Designing a nanobody against a Vibrio Hpt domain-containing protein

The target is an Hpt domain-containing protein from Vibrio: MHSELVSEEVLQQMLKDMGPEILPMLIDNYLEESNTRLAAIYQAMDEGDYKTLEFESHTLGSTALALGNIPLGQLARKIEGLCLQNQAQATIELKQELLDIAQPSLTAIQQRLTQGFTSL

The starting nanobody, numbered sequentially along its chain, is: QVQLQESGGGLVQAGGSLRVSCAASGRDSILLNVAWFRQAPGKEREFLAAMNFFRNTEYGDSVRGRFTISRDYAKNSVDLQLDGLRPEDTAVYYCAAVQSLALVTDEDDLDYWGQGTQVTVSS

Predicted starting complex, target first:
């Protein structure tokens, strides 16, 4: 299990705030949306659609960080940062890193979800 | 299926404050992304504020600094605090939602709409 890809501390704080019934639903939505969002990010990089790239990388970053996919979220923030600095062409240099970390990150939080969340 | 209901509208004097609330009903209807709009007679619908489930927020330029969006997870509601009200704020205020974790502000991307609540600001 790649615990460094998923912060248990973040998940435990979410569990404390939301309860064991809500957090699984949030993670399910996150997994589904992130797959679609990653595809949009890759396409935006390839096509030079830097407005879409900025929006989608912002959303991926904020949701990943909120649910504990910290390395994925940090990379998405770096991509968004380049867009905001008018350096969006440089994001293509991060595409392979994103491809390498994205699916392992999503798999790790999905595996954590299957372990279940019990009462605190 | 999410059903939205606004409340808290009414008549208020200029300079006053009002709080409008958006609540959802129906089974498994936790609000994820909520946005507030308004429409005055003869004008286009105007974006006011949006908040996703994690409290990321965006405000329309005309209301930045005067209106505050907030959410209550226990009540499953999203509120808009209207401060410094002026007669030109008179409108029907609508909440809208989409079941996405993204911060969505475009009215064409919002799936569920309330019936609206009237806010009237007198001079």

All structures and binding effects here are model predictions, and experiments might show something different.

Problem. In the binder's CDR1 loop, I30 touches target I22 and M25. R55 in CDR2 has no steady contact, and L101 in CDR3 lies against target N29, Y30 and E33, its backbone hydrogen-bonded to E33. What do I30L, R55G and L101F do together?

Solution. They are expected to enhance affinity, and this becomes the best design so far. L30 and F101 keep the old contacts and both reach target L26, with F101 also reaching T63. Binder L32 meets target N29, A102 meets F55, and S100 switches its hydrogen bond from E33 to R37, while binder F54 loses M14. Fuller coverage of the target's helices probably helps, though no replacement can be credited alone.

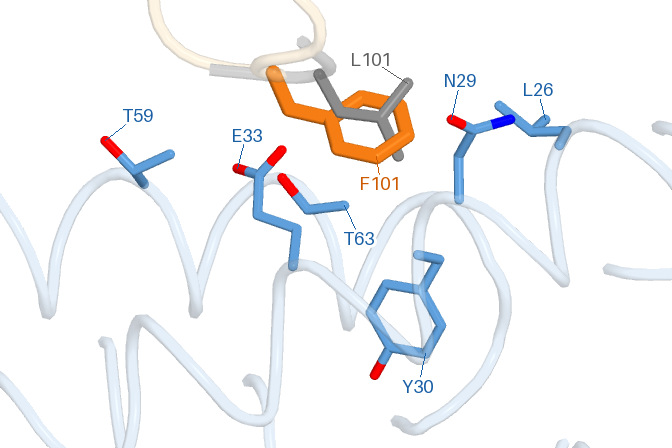
L101F among target L26, N29, Y30, E33 and T63, with the old side chain gray, the new one orange and the target blue. Each close-up shows one of several predicted models, with close polar atoms joined by dashes; the discussion ignores those that don't recur across predictions.

Problem. Binder L30 and F101 now share target L26, and S100 bonds to target R37. What if L30I and F101L restore the original residues, alongside S100T?

Solution. The combination is predicted to be harmful and is dropped. Both restored residues lose target L26, T100 bonds to E33 instead of R37, and the contacts of binder L32 and A102 disappear. Since G55 remains, it seems insufficient to secure the earlier gain.

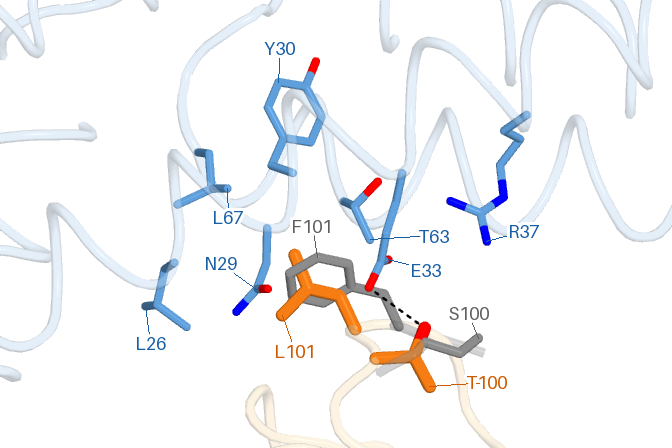
F101L and S100T near target L26, Y30, E33 and R37.

Problem. Binder F54 rests against target T63 and A66, Q99 grazes N29 and E33, and F101 spans L26, N29, Y30, E33 and T63. How do F54L, Q99N and F101Y fare?

Solution. They are expected to reduce affinity sharply, and are discarded. The model cannot place the nanobody reliably, so new contacts are unknown. Leucine may cover less than the ring it replaces, and tyrosine's hydroxyl may find no partner.

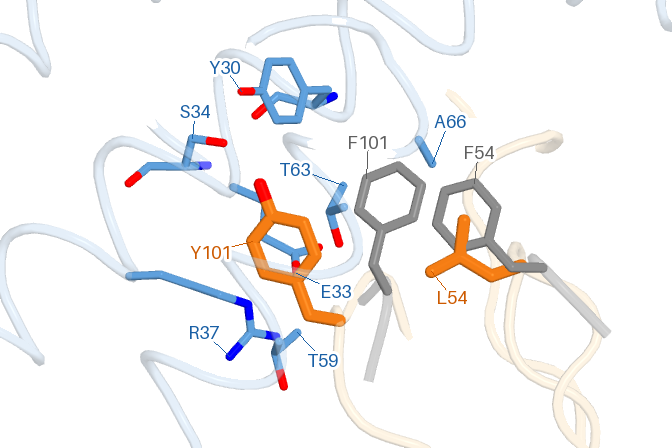
F101Y and F54L overlaid on the earlier pose, near target Y30, E33, T63 and A66.

Problem. Binder D28 brushes target M25, S100 bonds to R37, and A102 touches F55. What follows from D28G, S100D and A102L?

Solution. A large loss of affinity is predicted, with no dependable pose, so none is kept. Aspartate could pair with target R37, but it might also be repelled by nearby E33. Leucine may be too large for the space alanine fills.

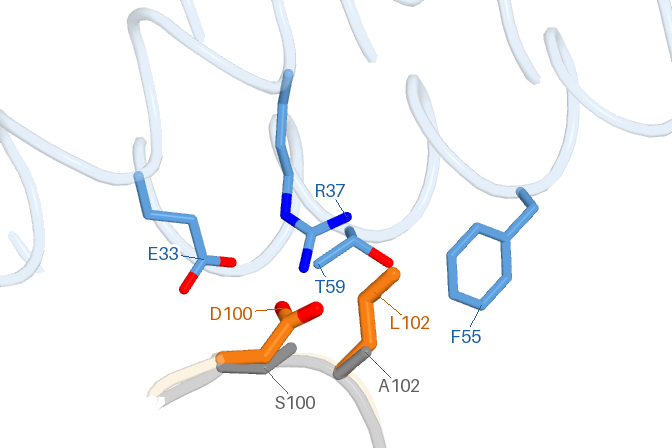
S100D and A102L overlaid on the earlier pose, near target E33, R37 and F55.

Problem. Binder F53 touches target M18 and L26, while S100 and F101 hold the area around E33 and R37. What happens with the hydroxyl-bearing replacements F53Y and F101S, plus S100G?

Solution. This design is predicted to be very harmful to binding and is set aside. The pose shifts. Y53 loses target M18 but hydrogen-bonds to N29, S101 bonds to E33 and R37, and G100 only skims E33. Binder L31 takes over from L32 at target N29, and L30 loses I22 and L26. The new hydrogen bonds apparently cannot repay the lost nonpolar packing.

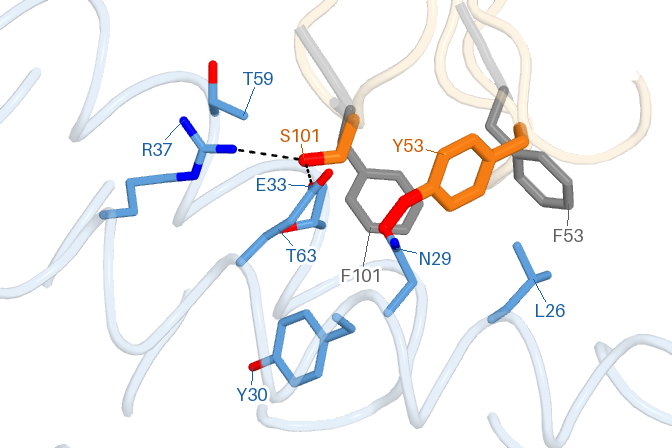
F101S and F53Y near target L26, N29, E33 and R37.

Problem. Binder R27 has no lasting contact, L32 touches target N29, and F101 sits against Y30 and its neighbours. Where do R27P, L32E and F101Y lead?

Solution. Affinity is expected to fall steeply, and the pose is uncertain, so we keep the best design so far. Proline may constrain CDR1, and glutamate puts a charge where leucine was packed. Both designs with F101Y fare badly, but neither isolates it.

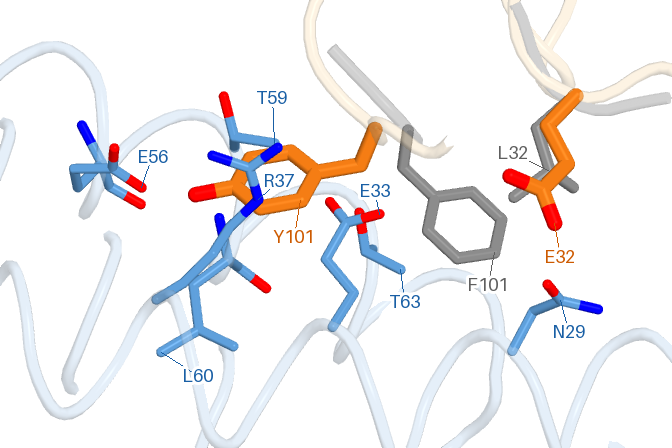
F101Y and L32E overlaid on the earlier pose, near target N29, E33 and T63.

Problem. Binder S29 lightly touches target M25, L30 covers I22, M25 and L26, and S100 bonds to R37. What is the effect of S29N, L30A and S100D?

Solution. The set is predicted to be strongly harmful and is rejected. No convincing pose emerges. Alanine is probably too short to cover that hydrophobic patch, although S100D could also contribute.

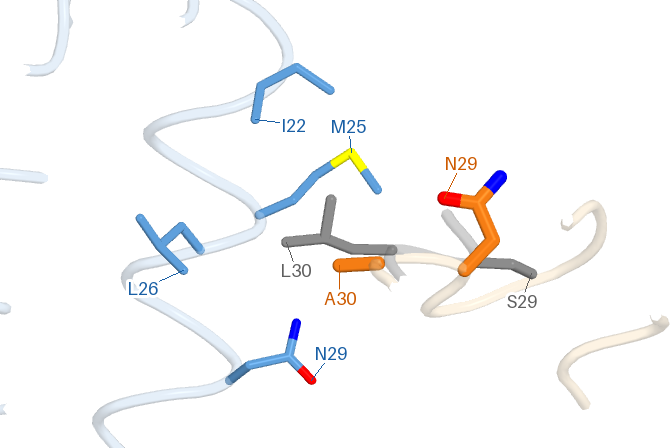
L30A and S29N overlaid on the earlier pose, near target I22, M25, L26 and N29.

Problem. Within CDR1, R27 has no steady partner, D28 grazes target M25, and L30 reaches from I22 to L26. How does the binder respond to R27N, D28W and L30V?

Solution. These are expected to reduce affinity greatly, leaving the placement unresolved, and are not retained. Valine is hydrophobic but shorter than leucine, so it may miss target L26, as isoleucine does. The bulky tryptophan might also disturb the loop.

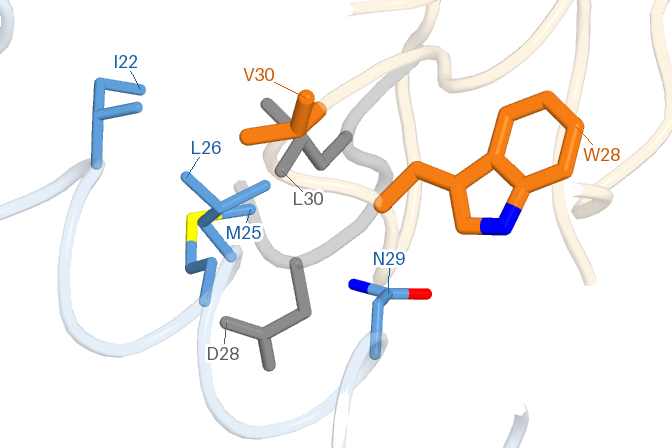
L30V and D28W overlaid on the earlier pose, near target I22, M25 and L26.

Problem. Binder F54 and F101 both touch target T63, and S100 bonds to R37. What comes of F54E, S100Y and F101L?

Solution. The prediction is severe harm, without a trustworthy pose, and the design is dropped. Leucine at 101 allows a pose in earlier designs, which casts suspicion on the other replacements. A charge beside target A66 or a large ring at 100 could each fit poorly.

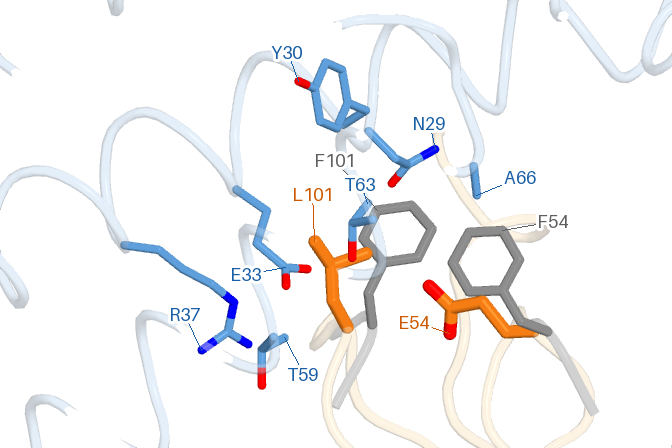
F101L and F54E overlaid on the earlier pose, near target Y30, E33, T63 and A66.

Problem. Binder L30 and F101 both contact target L26, and A102 lies against F55. What if L30I comes with F101A and A102Y, moving the aromatic ring one position along?

Solution. A much weaker affinity is expected, and the model settles on no clear arrangement, so nothing carries forward. Neighbouring side chains point in different directions, and a ring at 102 probably cannot fill the space vacated at 101.

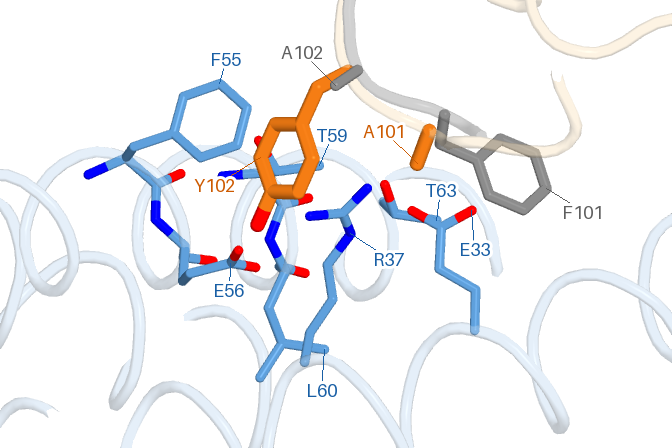
F101A and A102Y overlaid on the earlier pose, near target E33, F55, T59 and T63.

Problem. Binder L30 covers target I22, M25 and L26, L32 touches N29, and S100 bonds to R37. How do L30Q, L32I and S100T change matters?

Solution. Together they are predicted to be highly harmful and are discarded. The pose is doubtful. Glutamine brings a polar amide to a nonpolar patch, a plausible cause, though the branched residues at 32 and 100 may add to it.

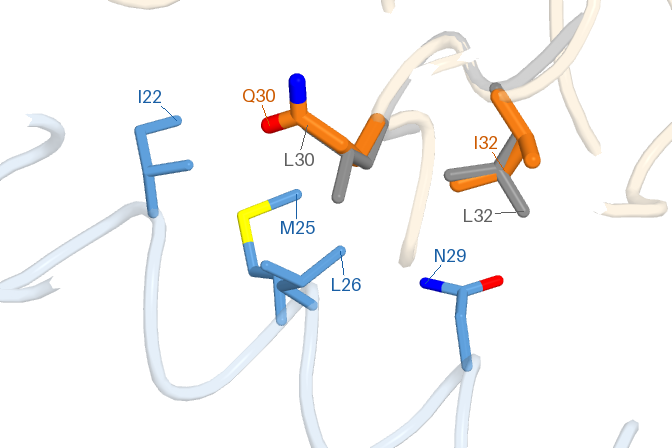
L30Q and L32I overlaid on the earlier pose, near target I22, M25, L26 and N29.

Problem. Binder D28 only brushes target M25, and N52 and T57 in CDR2 make no steady contact. What should we expect from D28N, N52G and T57A?

Solution. They are expected to reduce affinity drastically, with no reliable placement, and are left behind. The contacts do not explain this. Possibly glycine at 52 loosens the loop that presents binder F53 and F54.

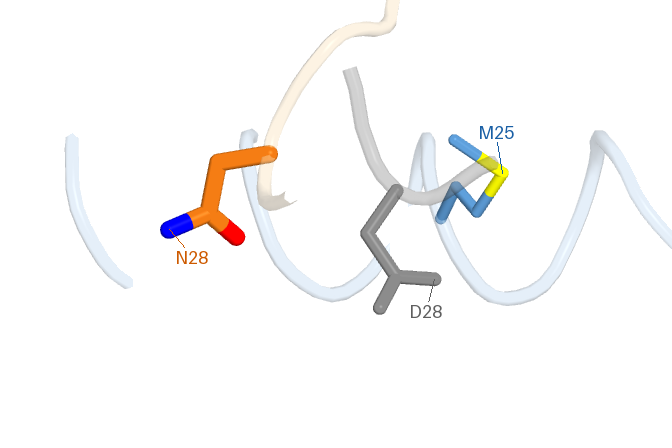
D28N overlaid on the earlier pose, beside target M25.

Problem. Binder L30 rests near target I22, F101 against Y30, and A102 against F55. What do L30H, F101H and A102Y bring?

Solution. Predicted binding suffers badly and the pose cannot be trusted, so the best design so far stands. Histidine offers a ring, but a polar one that may suit neither site, and tyrosine may crowd target F55.

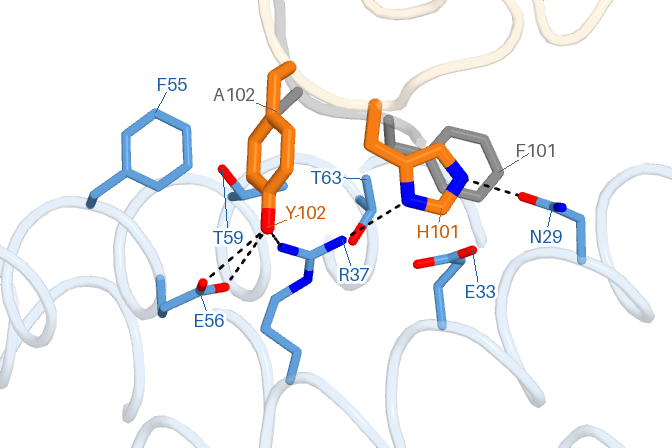
F101H and A102Y near target N29, E33, F55 and T63.

Problem. Binder L30 and F101 flank target L26, while S100 bonds to R37. What is the result of L30Y, S100I and F101S?

Solution. This design too is expected to reduce affinity heavily, and it is rejected. No firm pose is found. Isoleucine cannot make serine's side-chain hydrogen bond, serine at 101 gives up the ring's packing, and tyrosine may be too bulky at 30.

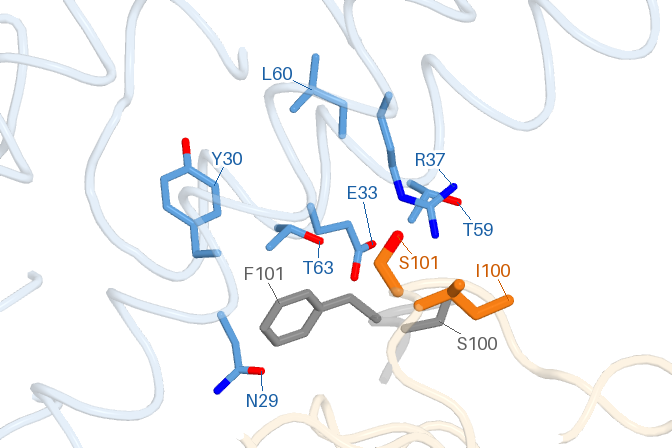
F101S and S100I overlaid on the earlier pose, near target Y30, E33, R37 and T63.

Problem. Binder L32 touches target N29, F53 touches M18 and L26, and A102 touches F55. How do L32T, F53M and A102Y perform?

Solution. They are predicted to be very harmful, with the binding geometry left unclear, and none is kept. Threonine and flexible methionine may pack less well than the residues they replace. Every design with A102Y does poorly, which suggests limited room there without proving it.

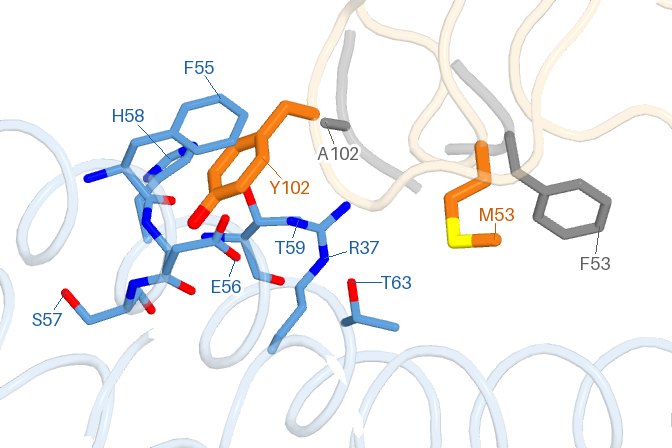
F53M and A102Y overlaid on the earlier pose, near target F55, T59 and T63.

Problem. Binder S29 skims target M25, L32 meets N29, and F101 lies against Y30 and E33. What happens under S29E, L32Y and F101D?

Solution. A major drop in affinity is expected, again without a credible pose, and we discard the design. Aspartate at 101 removes the ring and would put a negative charge beside target E33. The CDR1 replacements may share the blame.

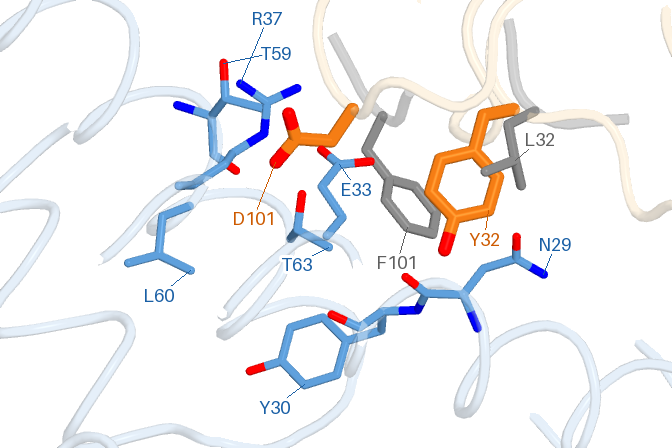
F101D and L32Y overlaid on the earlier pose, near target N29, Y30, E33 and T63.

Problem. Binder D28 grazes target M25, while binder N33 and T57 have no steady contact. What do D28N, N33S and T57A do?

Solution. They are expected to enhance affinity, giving a new best design so far. N28 still only grazes target M25, and S33 and A57 make no lasting contact, so the cause may lie in loop shape. D28N and T57A fare badly with N52G, which suggests that N52G is damaging, that N33S is helpful, or both.

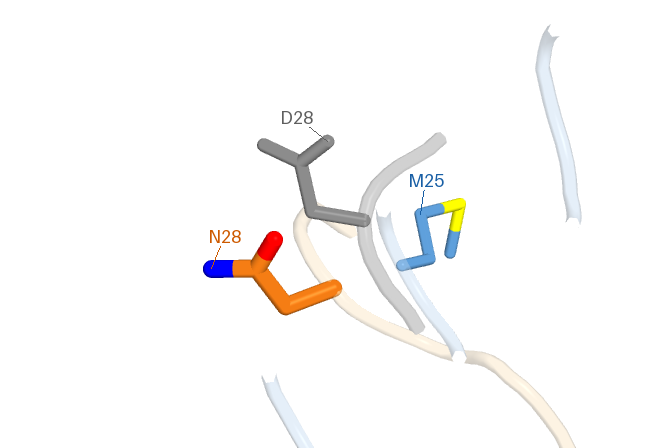
D28N beside target M25.

Problem. In the binder's CDR3, L103, V104 and L110 have no steady contact with the target. What follows from L103I, V104A and L110F?

Solution. They are predicted to be harmless but bring no clear gain, so they are not adopted. Binder F54 picks up target L67, yet the new side chains make no steady contact themselves, which may explain the tolerance.

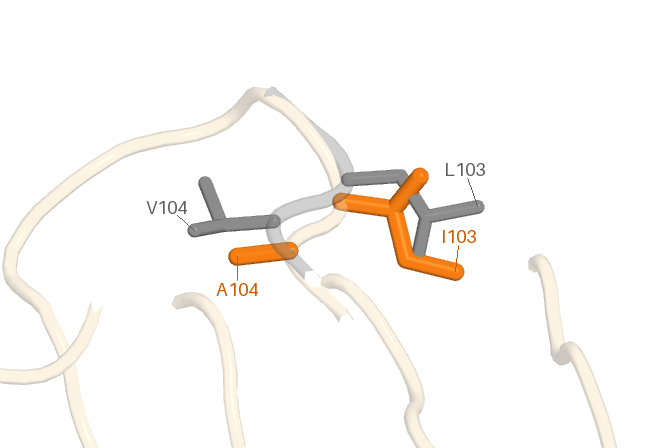
L103I and V104A, with no target residue close enough to be drawn.

The best design overall carries D28N, I30L, N33S, R55G, T57A and L101F. It is predicted to bind far better than the start, with moderate confidence in the modelled interface. Its sequence is: QVQLQESGGGLVQAGGSLRVSCAASGRNSLLLSVAWFRQAPGKEREFLAAMNFFGNAEYGDSVRGRFTISRDYAKNSVDLQLDGLRPEDTAVYYCAAVQSFALVTDEDDLDYWGQGTQVTVSS

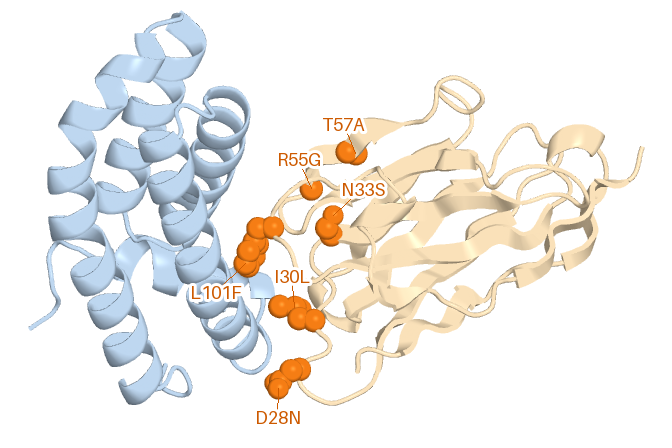
The final complex, with the target pale blue, the binder pale orange and the side chains that differ from the start as orange spheres.

What does this target want? The predictions favor nonpolar packing around target L26: leucine at binder position 30 against I22, M25 and L26, phenylalanine at 53 against M18 and L26, and phenylalanine at 101 reaching from L26 and Y30 to T63. Binder F54 covers target T63 and A66, framework Y73 meets M18, L32 meets N29, and a small A102 sits against F55. Hydrogen bonds complete the modelled interface, from binder Q99 to target N29, S100 to R37, and the backbone of 101 to E33.

The predictions argue against smaller or more polar residues at 30 and 101, negative charges at 32, 54, 100 or 101, bulk at 100 or 102, and glycine at 52. Because replacements always come in groups, these warnings are inferences about combinations, and each single position remains less certain.